The target is a Fic family protein from Helicobacter pylori.

Target sequence: MNFLLPNKGVFKTTDNTILGASFETTPHFQVPMAMKEWCDNLNYKMKTLQDKEEKLKAILEQHILFERIHLFSDGNGRVGRMLIFYNTLEQNLIPFVITKEQKEAYIKALDTRNTESLYQLAKVSQEFELTRIQGQMVLNKNKP

Starting binder sequence: FEYSDSLKEIIKAMRDFLKKYFNGGGKDFDEDFDKLVEEVEDIAKKGGLEFLFDFFDFLDWDY

Here is the predicted structure of the unmutated complex.
């Protein structure tokens, strides 16, 4: 994802908190370095991982870390979730939706930094979406 | 997977939004995000991708 070159002008200039979270977000003065490392790690993993499931785990782990950095004064959740969708599609993975019924488990996974539990939620969703994707997103009906 | 033209347009619109926002181009995130959602929903409807509306709802969670 080479186009993500965060400008320090978009970073929070004071510390923030996530209401109800059990963790502290990255202090504002550390955000530039944290975001550079985050972008470099994401780009490296997306370029070098070959296995689809390892790519998905990496996308989800990076999502959890992104939200814990909490670089913006507002919009962190929406941007972070958009990055999941974008990276999933860019890597030719099956997209997924965290359902309303899964929302509490999703929030808990973020709060506890639990990549494996988030990955399991995503896998359940991917299996459900596979039939819909083949029927609606794929124009070539002869795909293997 | 081989993606439809409409899905490719959605991916591009999201990429352009992310690039603009991260590079310091956006001044009003809420307004810019709402415009993006409207754009991608319109593309999805025209392209028969309405199943993505659940995903757009997930994007827009207030969290």
């Amino acid at each position: 994802m080479n186009f993500l070159l965060p400008n320090k002008g978009v970073f929070k200039t004071t510390d923030n908190t996530i209401l109800g979270a059990s963790f502290e977000t990255t202090p504002h003065f550390q955000v530039p370095m944290a975001m550079k490392e985050w972008c470099d790690n994401l780009n490296y993993k997306m370029k070098t991982l070959q296995d689809k499931e390892e790519k998905l785990k990496a996308i989800l782990e990076q999502h959890i870390l992104f939200e814990r950095i909490h670089l913006f004064s507002d919009g962190n959740g929406r941007v972070g979730r958009m990055l999941i969708f974008y990276n999933t599609l860019e890597q030719n993975l099956i997209p997924f939706v965290i359902t309303k019924e899964q929302k509490e488990a999703y929030i808990k996974a973020l709060d506890t930094r639990n990549t494996e539990s988030l990955y399991q939620l995503a896998k359940v969703s991917q299996e459900f979406e596979l039939t819909r994707i083949q029927g609606q997103m794929v124009l070539n009906k002869n795909k293997p | 997977f081989e993606y439809s033209d409409s899905l490719k347009e959605i991916i591009k619109a999201m990429r352009d939004f992310l690039k603009k926002y991260f590079n310091g181009g956006g001044k009003d995130f809420d307004e810019d995000f709402d415009k993006l959602v409207e754009e991608v929903e319109d593309i999805a409807k025209k392209g028969g991708l309405e199943f993505l509306f659940d995903f757009f709802d997930f994007l827009d969670w207030d969290y």

Every structure and every effect on binding described here comes from computation rather than experiment.

## Round 1: Met14 and Gly24

The binder receives glutamine in place of Met14, which lies against target Met82 and Phe85, and proline in place of Gly24, which grazes target Asn7 and Val10. In the prediction, this mutant looks like a step backward from the starting sequence, which remains the working design. Gln14 keeps both neighbours. A polar amide on a hydrophobic patch could be responsible, as could proline straining the first helix.

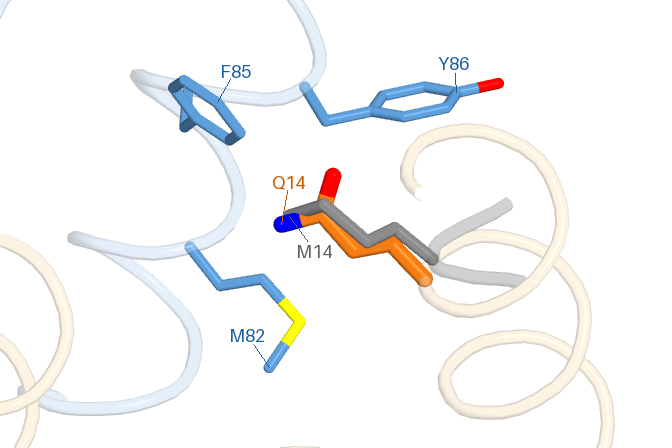
Glutamine (orange) in place of Met14 (gray), with target Met82, Phe85 and Tyr86 in blue. Here and below, any dashes link polar atoms that lie close in one sampled model; the discussion ignores those that don't recur across predictions.

## Round 2: Phe1

Tryptophan is put in place of Phe1, which touches target Ile94 and hydrogen-bonds through its backbone to target Asn92. The computed outcome for binding is no change. Trp1 finds no stable partner, suggesting that these terminal contacts matter little.

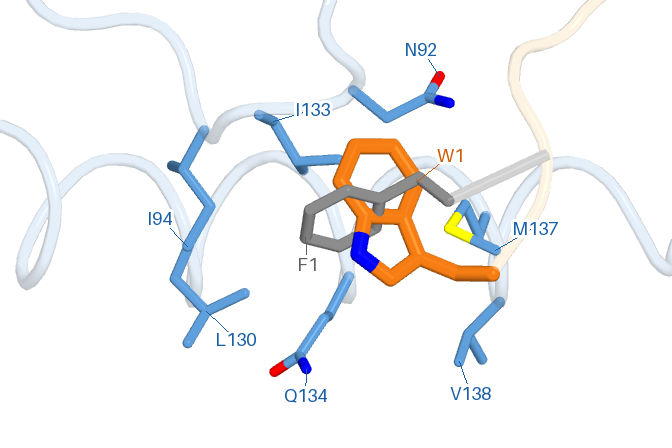
Tryptophan in place of Phe1, with target Asn92 and Ile94.

## Round 3: Phe29, Gly47 and Trp61

The edits are methionine in place of Phe29, tyrosine in place of Gly47 and isoleucine in place of Trp61. On the target, Phe29 meets Gly75, Arg78 and Val79, Gly47 has no steady partner, and Trp61 meets Ile98, Thr99, Lys103 and Tyr106. The modelled interaction is about as strong as before. Met29 shifts to target Phe72, Tyr47 brushes target Gln136, and Ile61 keeps a backbone hydrogen bond to target Arg81. New contacts may offset those lost.

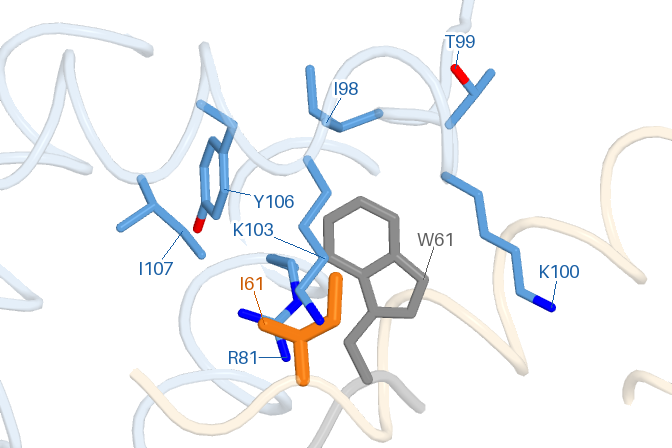
Isoleucine in place of Trp61, with target Arg81, Lys103 and Tyr106.

## Round 4: Leu36

The second helix takes glutamate in place of Leu36, which rests on target Met82. The variant is predicted to bind about as well as the working design. Glu36 only skims that methionine, so this contact appears dispensable.

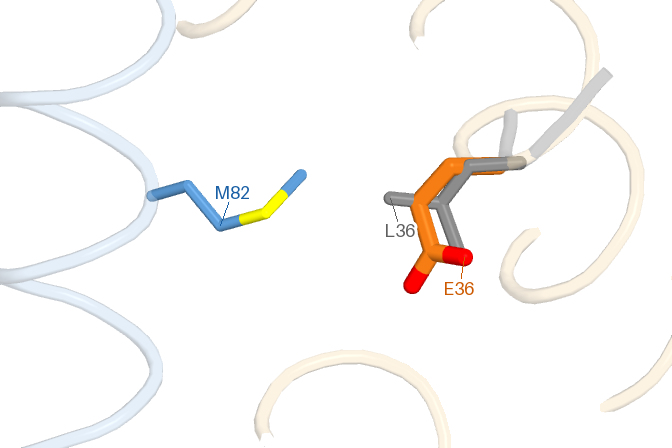
Glutamate in place of Leu36, with target Met82.

## Round 5: Glu2

Asparagine is tried in place of Glu2, a loop residue in faint contact with target Leu139, Asn140 and Lys143. The mutant looks much the same in predicted binding. Asn2 merely grazes target Val138, consistent with a peripheral position.

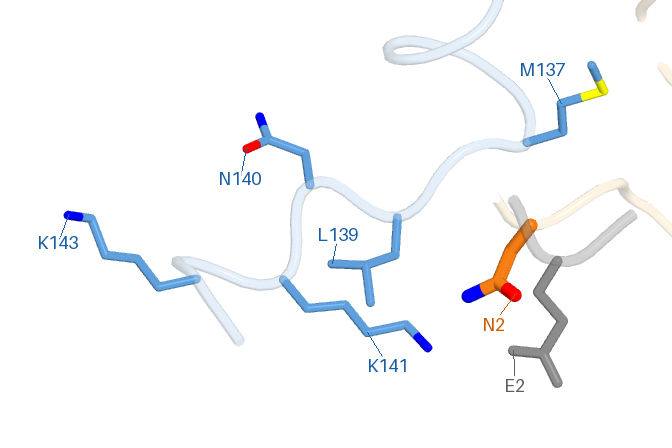
Asparagine in place of Glu2, with target Leu139, Asn140 and Lys143.

## Round 6: Glu2, Asp54 and Phe55

The binder takes glutamine in place of the peripheral Glu2, glycine in place of Asp54 and leucine in place of Phe55. In the third helix, Asp54 brushes target Val97 and Arg132, while Phe55 sits against target Phe85 and Val97. No change in binding is predicted. Gln2 and Gly54 make no lasting contact, but Leu55 keeps both partners and adds target Pro95 and Glu129, suggesting that this site needs no aromatic ring.

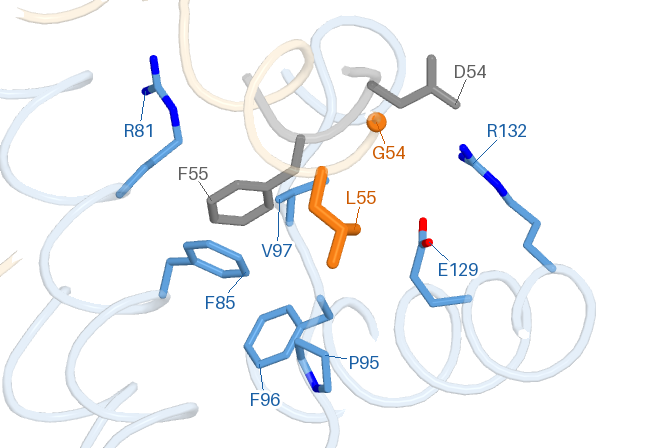
Leucine in place of Phe55 and glycine in place of Asp54, with target Phe85, Val97 and Arg132.

## Round 7: Glu2 and Gly24

Leucine in place of Glu2 and histidine in place of Gly24 alter two residues that scarcely reach the target. The computed interaction is undisturbed. Leu2 settles against target Asn92 and His24 grazes target Val10, while binder Arg15 loses its hydrogen bond to target Tyr86. Small gains and losses may cancel.

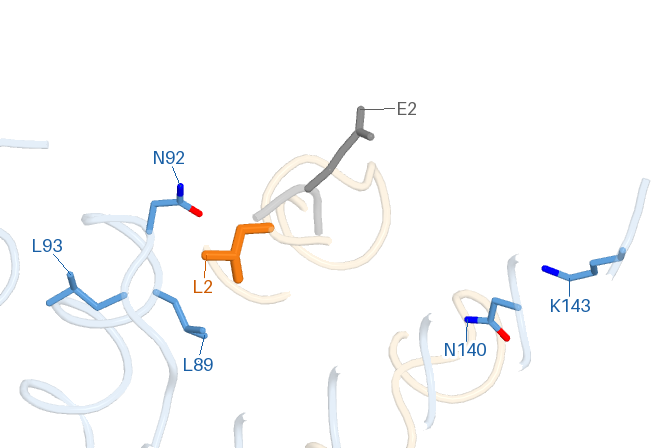
Leucine in place of Glu2, with target Leu89, Asn92 and Leu93.

## Round 8: Arg15 and Phe58

The edits are valine in place of Arg15, which contacts target Phe3 and Tyr86, and glutamine in place of Phe58, which contacts target Arg81, Ile98 and Tyr106. The variant is expected to match the working design. Val15 still touches Tyr86, without a hydrogen bond, and Gln58 moves to target Val97, Thr99 and the Lys100 backbone. A new salt bridge from binder Asp60 to target Arg78 may help compensate.

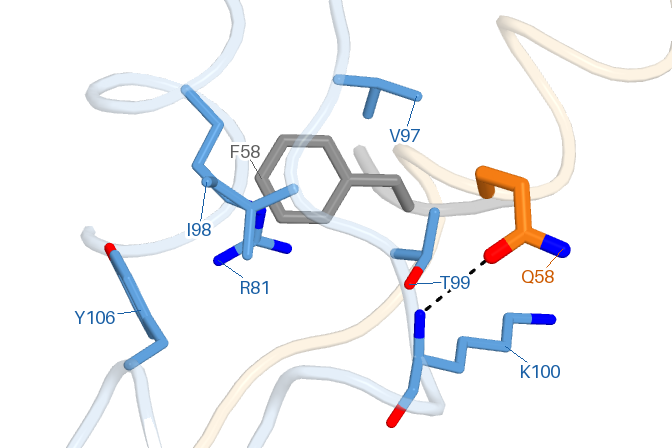
Glutamine in place of Phe58, with target Val97, Thr99 and Lys100.

## Round 9: Phe58 and Tyr63

Asparagine goes in place of Phe58, beside target Arg81, Ile98 and Tyr106, and phenylalanine in place of Tyr63, beside target Ile107 and Leu110. The mutant looks like an improvement in the prediction and becomes the working design. Asn58 meets target Val97 and Thr99, while Phe63 lies against target Glu67, Gly77 and Ile107. Losing its hydroxyl may make the terminal ring easier to bury, although neither edit is tested alone.

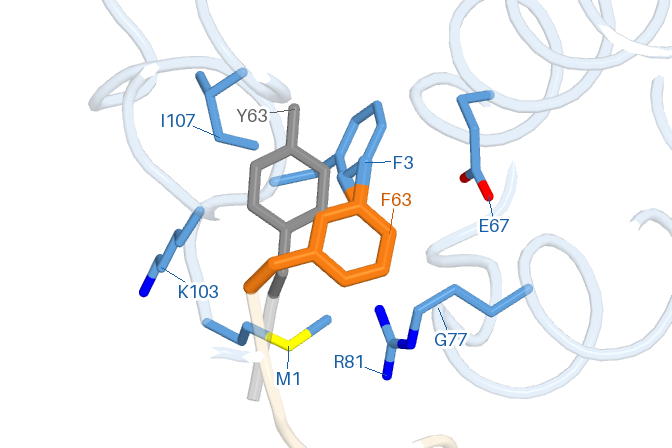
Phenylalanine in place of Tyr63, with target Glu67, Gly77 and Ile107.

## Round 10: Ile11

The first helix receives threonine in place of Ile11, which rests against target Tyr86 and Leu89. The predicted outcome is a decline in binding. Thr11 keeps both neighbours, so the likely cause is a smaller, more polar side chain on a hydrophobic surface.

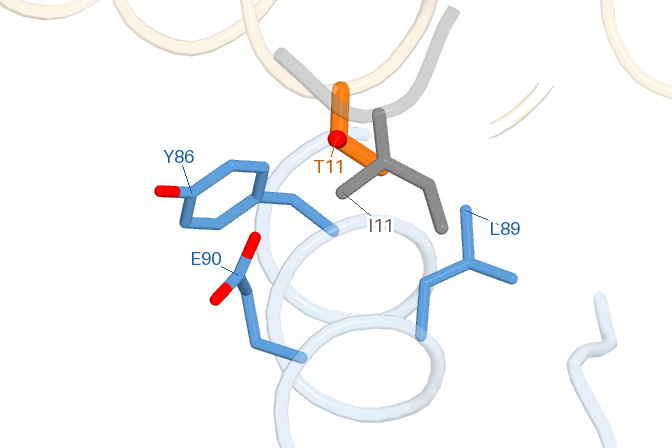
Threonine in place of Ile11, with target Tyr86, Leu89 and Glu90.

## Round 11: Gly24, Phe33 and Asp54

This round puts asparagine in place of Gly24, methionine in place of Phe33 and histidine in place of Asp54. Gly24 now has no steady partner, Phe33 touches target Met82, and Asp54 forms a salt bridge with target Arg132. The modelled interaction holds level. Asn24 stays free and Met33 retains Met82. His54 lies against Arg132 and hydrogen-bonds to target Glu129, perhaps making up for the salt bridge.

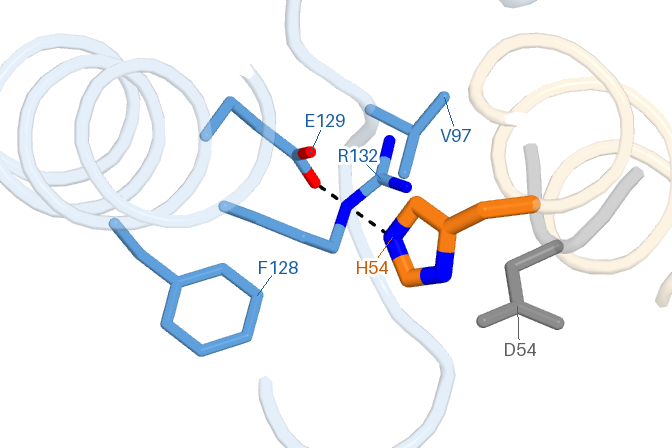
Histidine in place of Asp54, with target Glu129 and Arg132.

## Round 12: Ser4 and Phe33

Glutamine is introduced in place of Ser4, which lacks a stable target contact, and leucine in place of Phe33, beside target Met82. The variant is predicted to bind less well than the working design. Gln4 remains unengaged, and Leu33 hardly reaches target Arg78 and Met82. Leucine may lack the reach of phenylalanine or methionine, though Gln4 could also contribute.

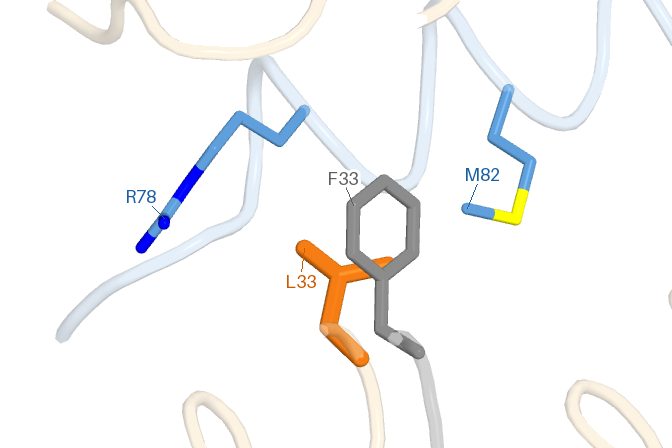
Leucine in place of Phe33, with target Arg78 and Met82.

## Round 13: Asn23

Late in the first helix, lysine goes in place of Asn23, which has no lasting target contact. This edit reinforces the predicted interaction and is carried forward. Lys23 hydrogen-bonds to the backbone of target Leu5, and both touches target Asn7 and bonds to it through its own backbone. The gain probably comes from engaging more of the target's N-terminal segment.

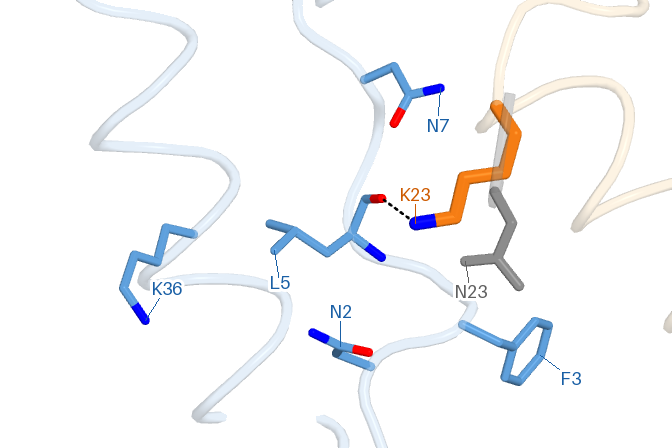
Lysine in place of Asn23, with target Leu5 and Asn7.

## Round 14: Phe22 and Phe33

Valine is put in place of both Phe22 and Phe33. Phe22 nestles among target Leu4, Pro6, Phe66, Phe72 and Val79, while Phe33 touches target Met82. In the prediction, the mutant looks like a large step backward. No reliable bound arrangement emerges, so new contacts cannot be assigned. Valine probably leaves hydrophobic space unfilled and suits helices poorly, but the two edits cannot be separated.

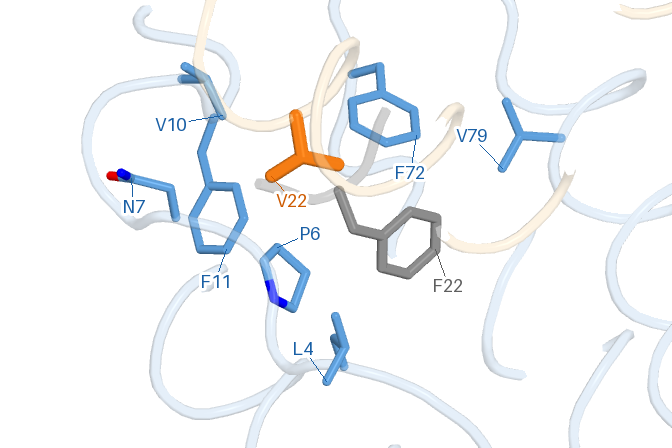
Valine in place of Phe22, with target Leu4, Pro6, Phe72 and Val79.

## Round 15: Tyr21, Asp54 and Phe55

The binder takes valine in place of Tyr21, histidine in place of Asp54 and isoleucine in place of Phe55. On the target, Tyr21 touches Phe72 and Val79, Asp54 pairs with Arg132, and Phe55 covers Phe85, Pro95, Phe96, Val97 and Glu129. Computed binding improves, and all three edits enter the working design.

Val21 largely withdraws, Ile55 keeps the same partners, and His54 hydrogen-bonds to target Glu129 and Arg132. Binder Glu50 also gains hydrogen bonds to target Gln136. The third helix may be better seated, but His54 also appears in the neutral round 11, so the credit belongs to the combination.

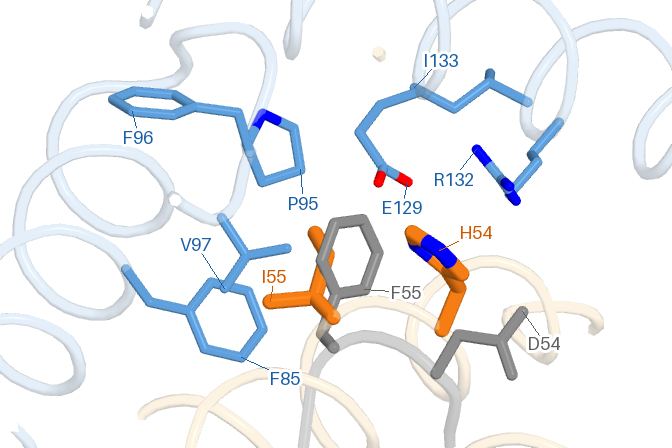
Isoleucine in place of Phe55 and histidine in place of Asp54, with target Phe85, Val97, Glu129 and Arg132.

## Round 16: Ile10

Asparagine is tried in place of Ile10, a first-helix residue with no steady target partner. The edit undermines the modelled interaction. Asn10 grazes target Phe85 and Leu89, while binder Met14 loses Leu89 and binder Gly48 loses its hydrogen bond to target Asn140. Isoleucine may act indirectly, by supporting the binder's fold.

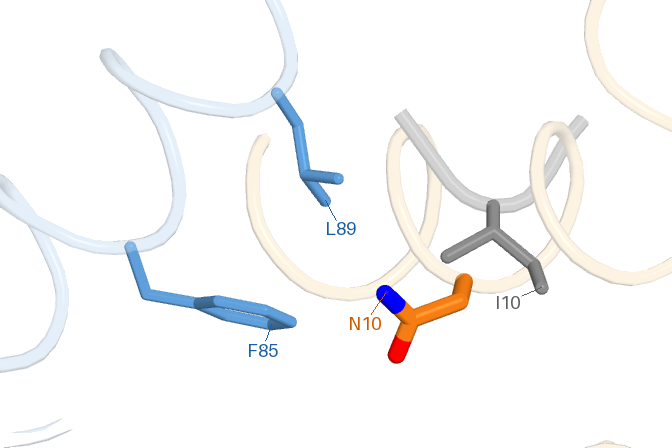
Asparagine in place of Ile10, with target Phe85 and Leu89.

## Round 17: Phe1, Arg15 and Val21

The edits are histidine in place of Phe1, asparagine in place of Arg15 and isoleucine in place of Val21. On the target, Phe1 touches Leu89, Arg15 bonds to Tyr86 and Glu90, and Val21 skims Phe72 and Val79. The variant is expected to be a poorer binder than the working design. His1 disengages, Ile21 meets Phe72, and Asn15 keeps Tyr86 but lacks the Glu90 salt bridge. That loss may matter, although valine is tolerated here in the different background of round 8.

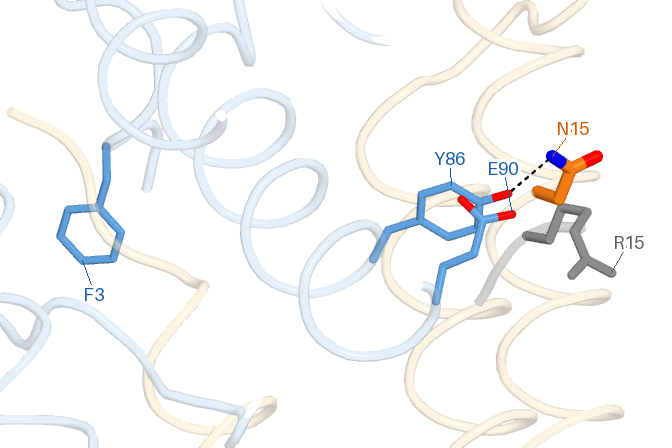
Asparagine in place of Arg15, with target Phe3, Tyr86 and Glu90.

## Round 18: Tyr3, Lys19 and Asp60

Glutamine goes in place of Tyr3, arginine in place of Lys19 and tyrosine in place of Asp60. Tyr3 brushes target Asn92, Lys19 brushes target Leu4, and Asp60 forms a salt bridge with target Arg78. The mutant looks like a setback in predicted binding. Gln3 hydrogen-bonds to target Leu89, Glu90 and Asn92, Arg19 meets target Phe3, and Tyr60 hydrogen-bonds to Arg78. These gains may not repay the lost charge pair and the broken bonds from binder Glu50 to target Gln136.

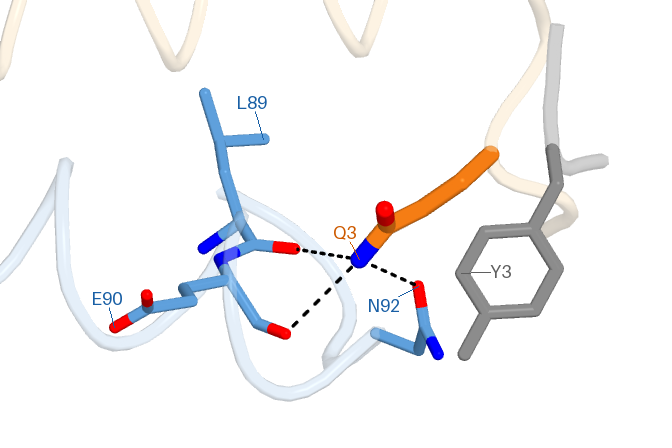
Glutamine in place of Tyr3, with target Leu89, Glu90 and Asn92.

## Round 19: Asp60

The binder receives phenylalanine in place of Asp60, the salt-bridge partner of target Arg78. The predicted outcome is a steep decline in binding. Phe60 lies against target Arg78 and Met82, and the binder loses backbone hydrogen bonds to target Gln136 and Asn140. Together with round 18, this suggests that an aromatic ring cannot replace the carboxylate.

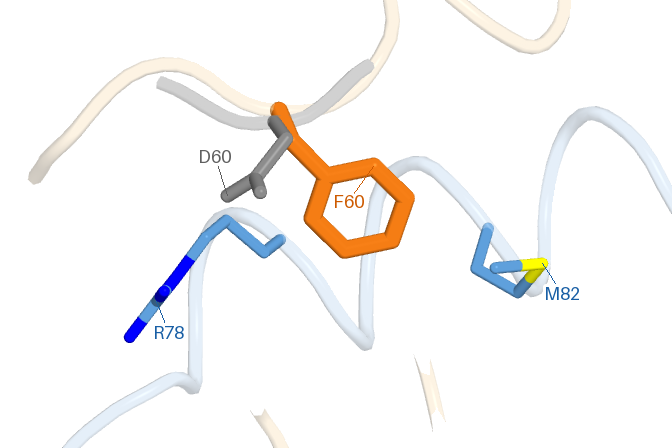
Phenylalanine in place of Asp60, with target Arg78 and Met82.

## What the predictions favor

The best design is that of round 15, carrying Val21, Lys23, His54, Ile55, Asn58 and Phe63. Its interface is modelled with confidence, and it is predicted to bind far better than the starting sequence.

Final binder sequence: FEYSDSLKEIIKAMRDFLKKVFKGGGKDFDEDFDKLVEEVEDIAKKGGLEFLFHIFDNLDWDF

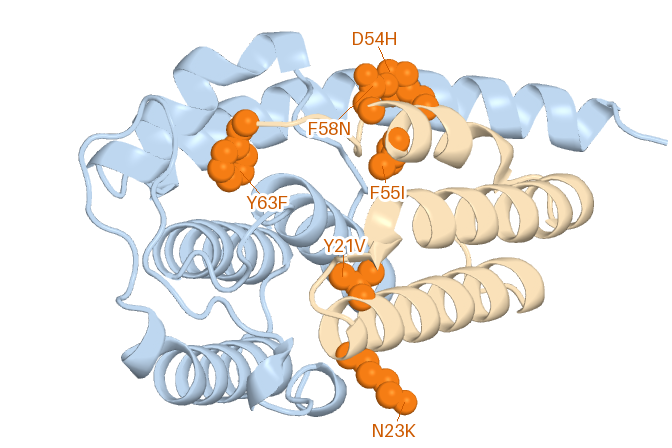
The final complex, with the target pale blue, the binder pale orange and the side chains that differ from the start as orange spheres.

The predictions favor a hydrophobic face on the binder's first helix. Ile11, Met14, Phe17 and Leu18 cover the target helix bearing Met82, Phe85, Tyr86 and Leu89, while the ring of binder Phe22 sits among target Phe66, Phe72 and Val79. Further along the binder, position 55 accepts aromatic or aliphatic side chains, Leu59 and Trp61 hold target Arg81 through their backbones, and Phe63 lies by target Ile107.

Polar contacts border this core. The best supported are lysine at binder position 23, reaching target Leu5 and Asn7, and aspartate at 60, facing target Arg78. Val21, His54, Ile55, Asn58 and Phe63 are favored only as parts of combined edits, and binder positions 1, 2 and 36 tolerate the single edits tried.

The predictions disfavor small polar residues at binder positions 10 and 11 and aromatic residues at 60. With less certainty about the individual edits, they also disfavor glutamine at 14 together with proline at 24, and shorter, branched side chains in place of the rings at 22 and 33.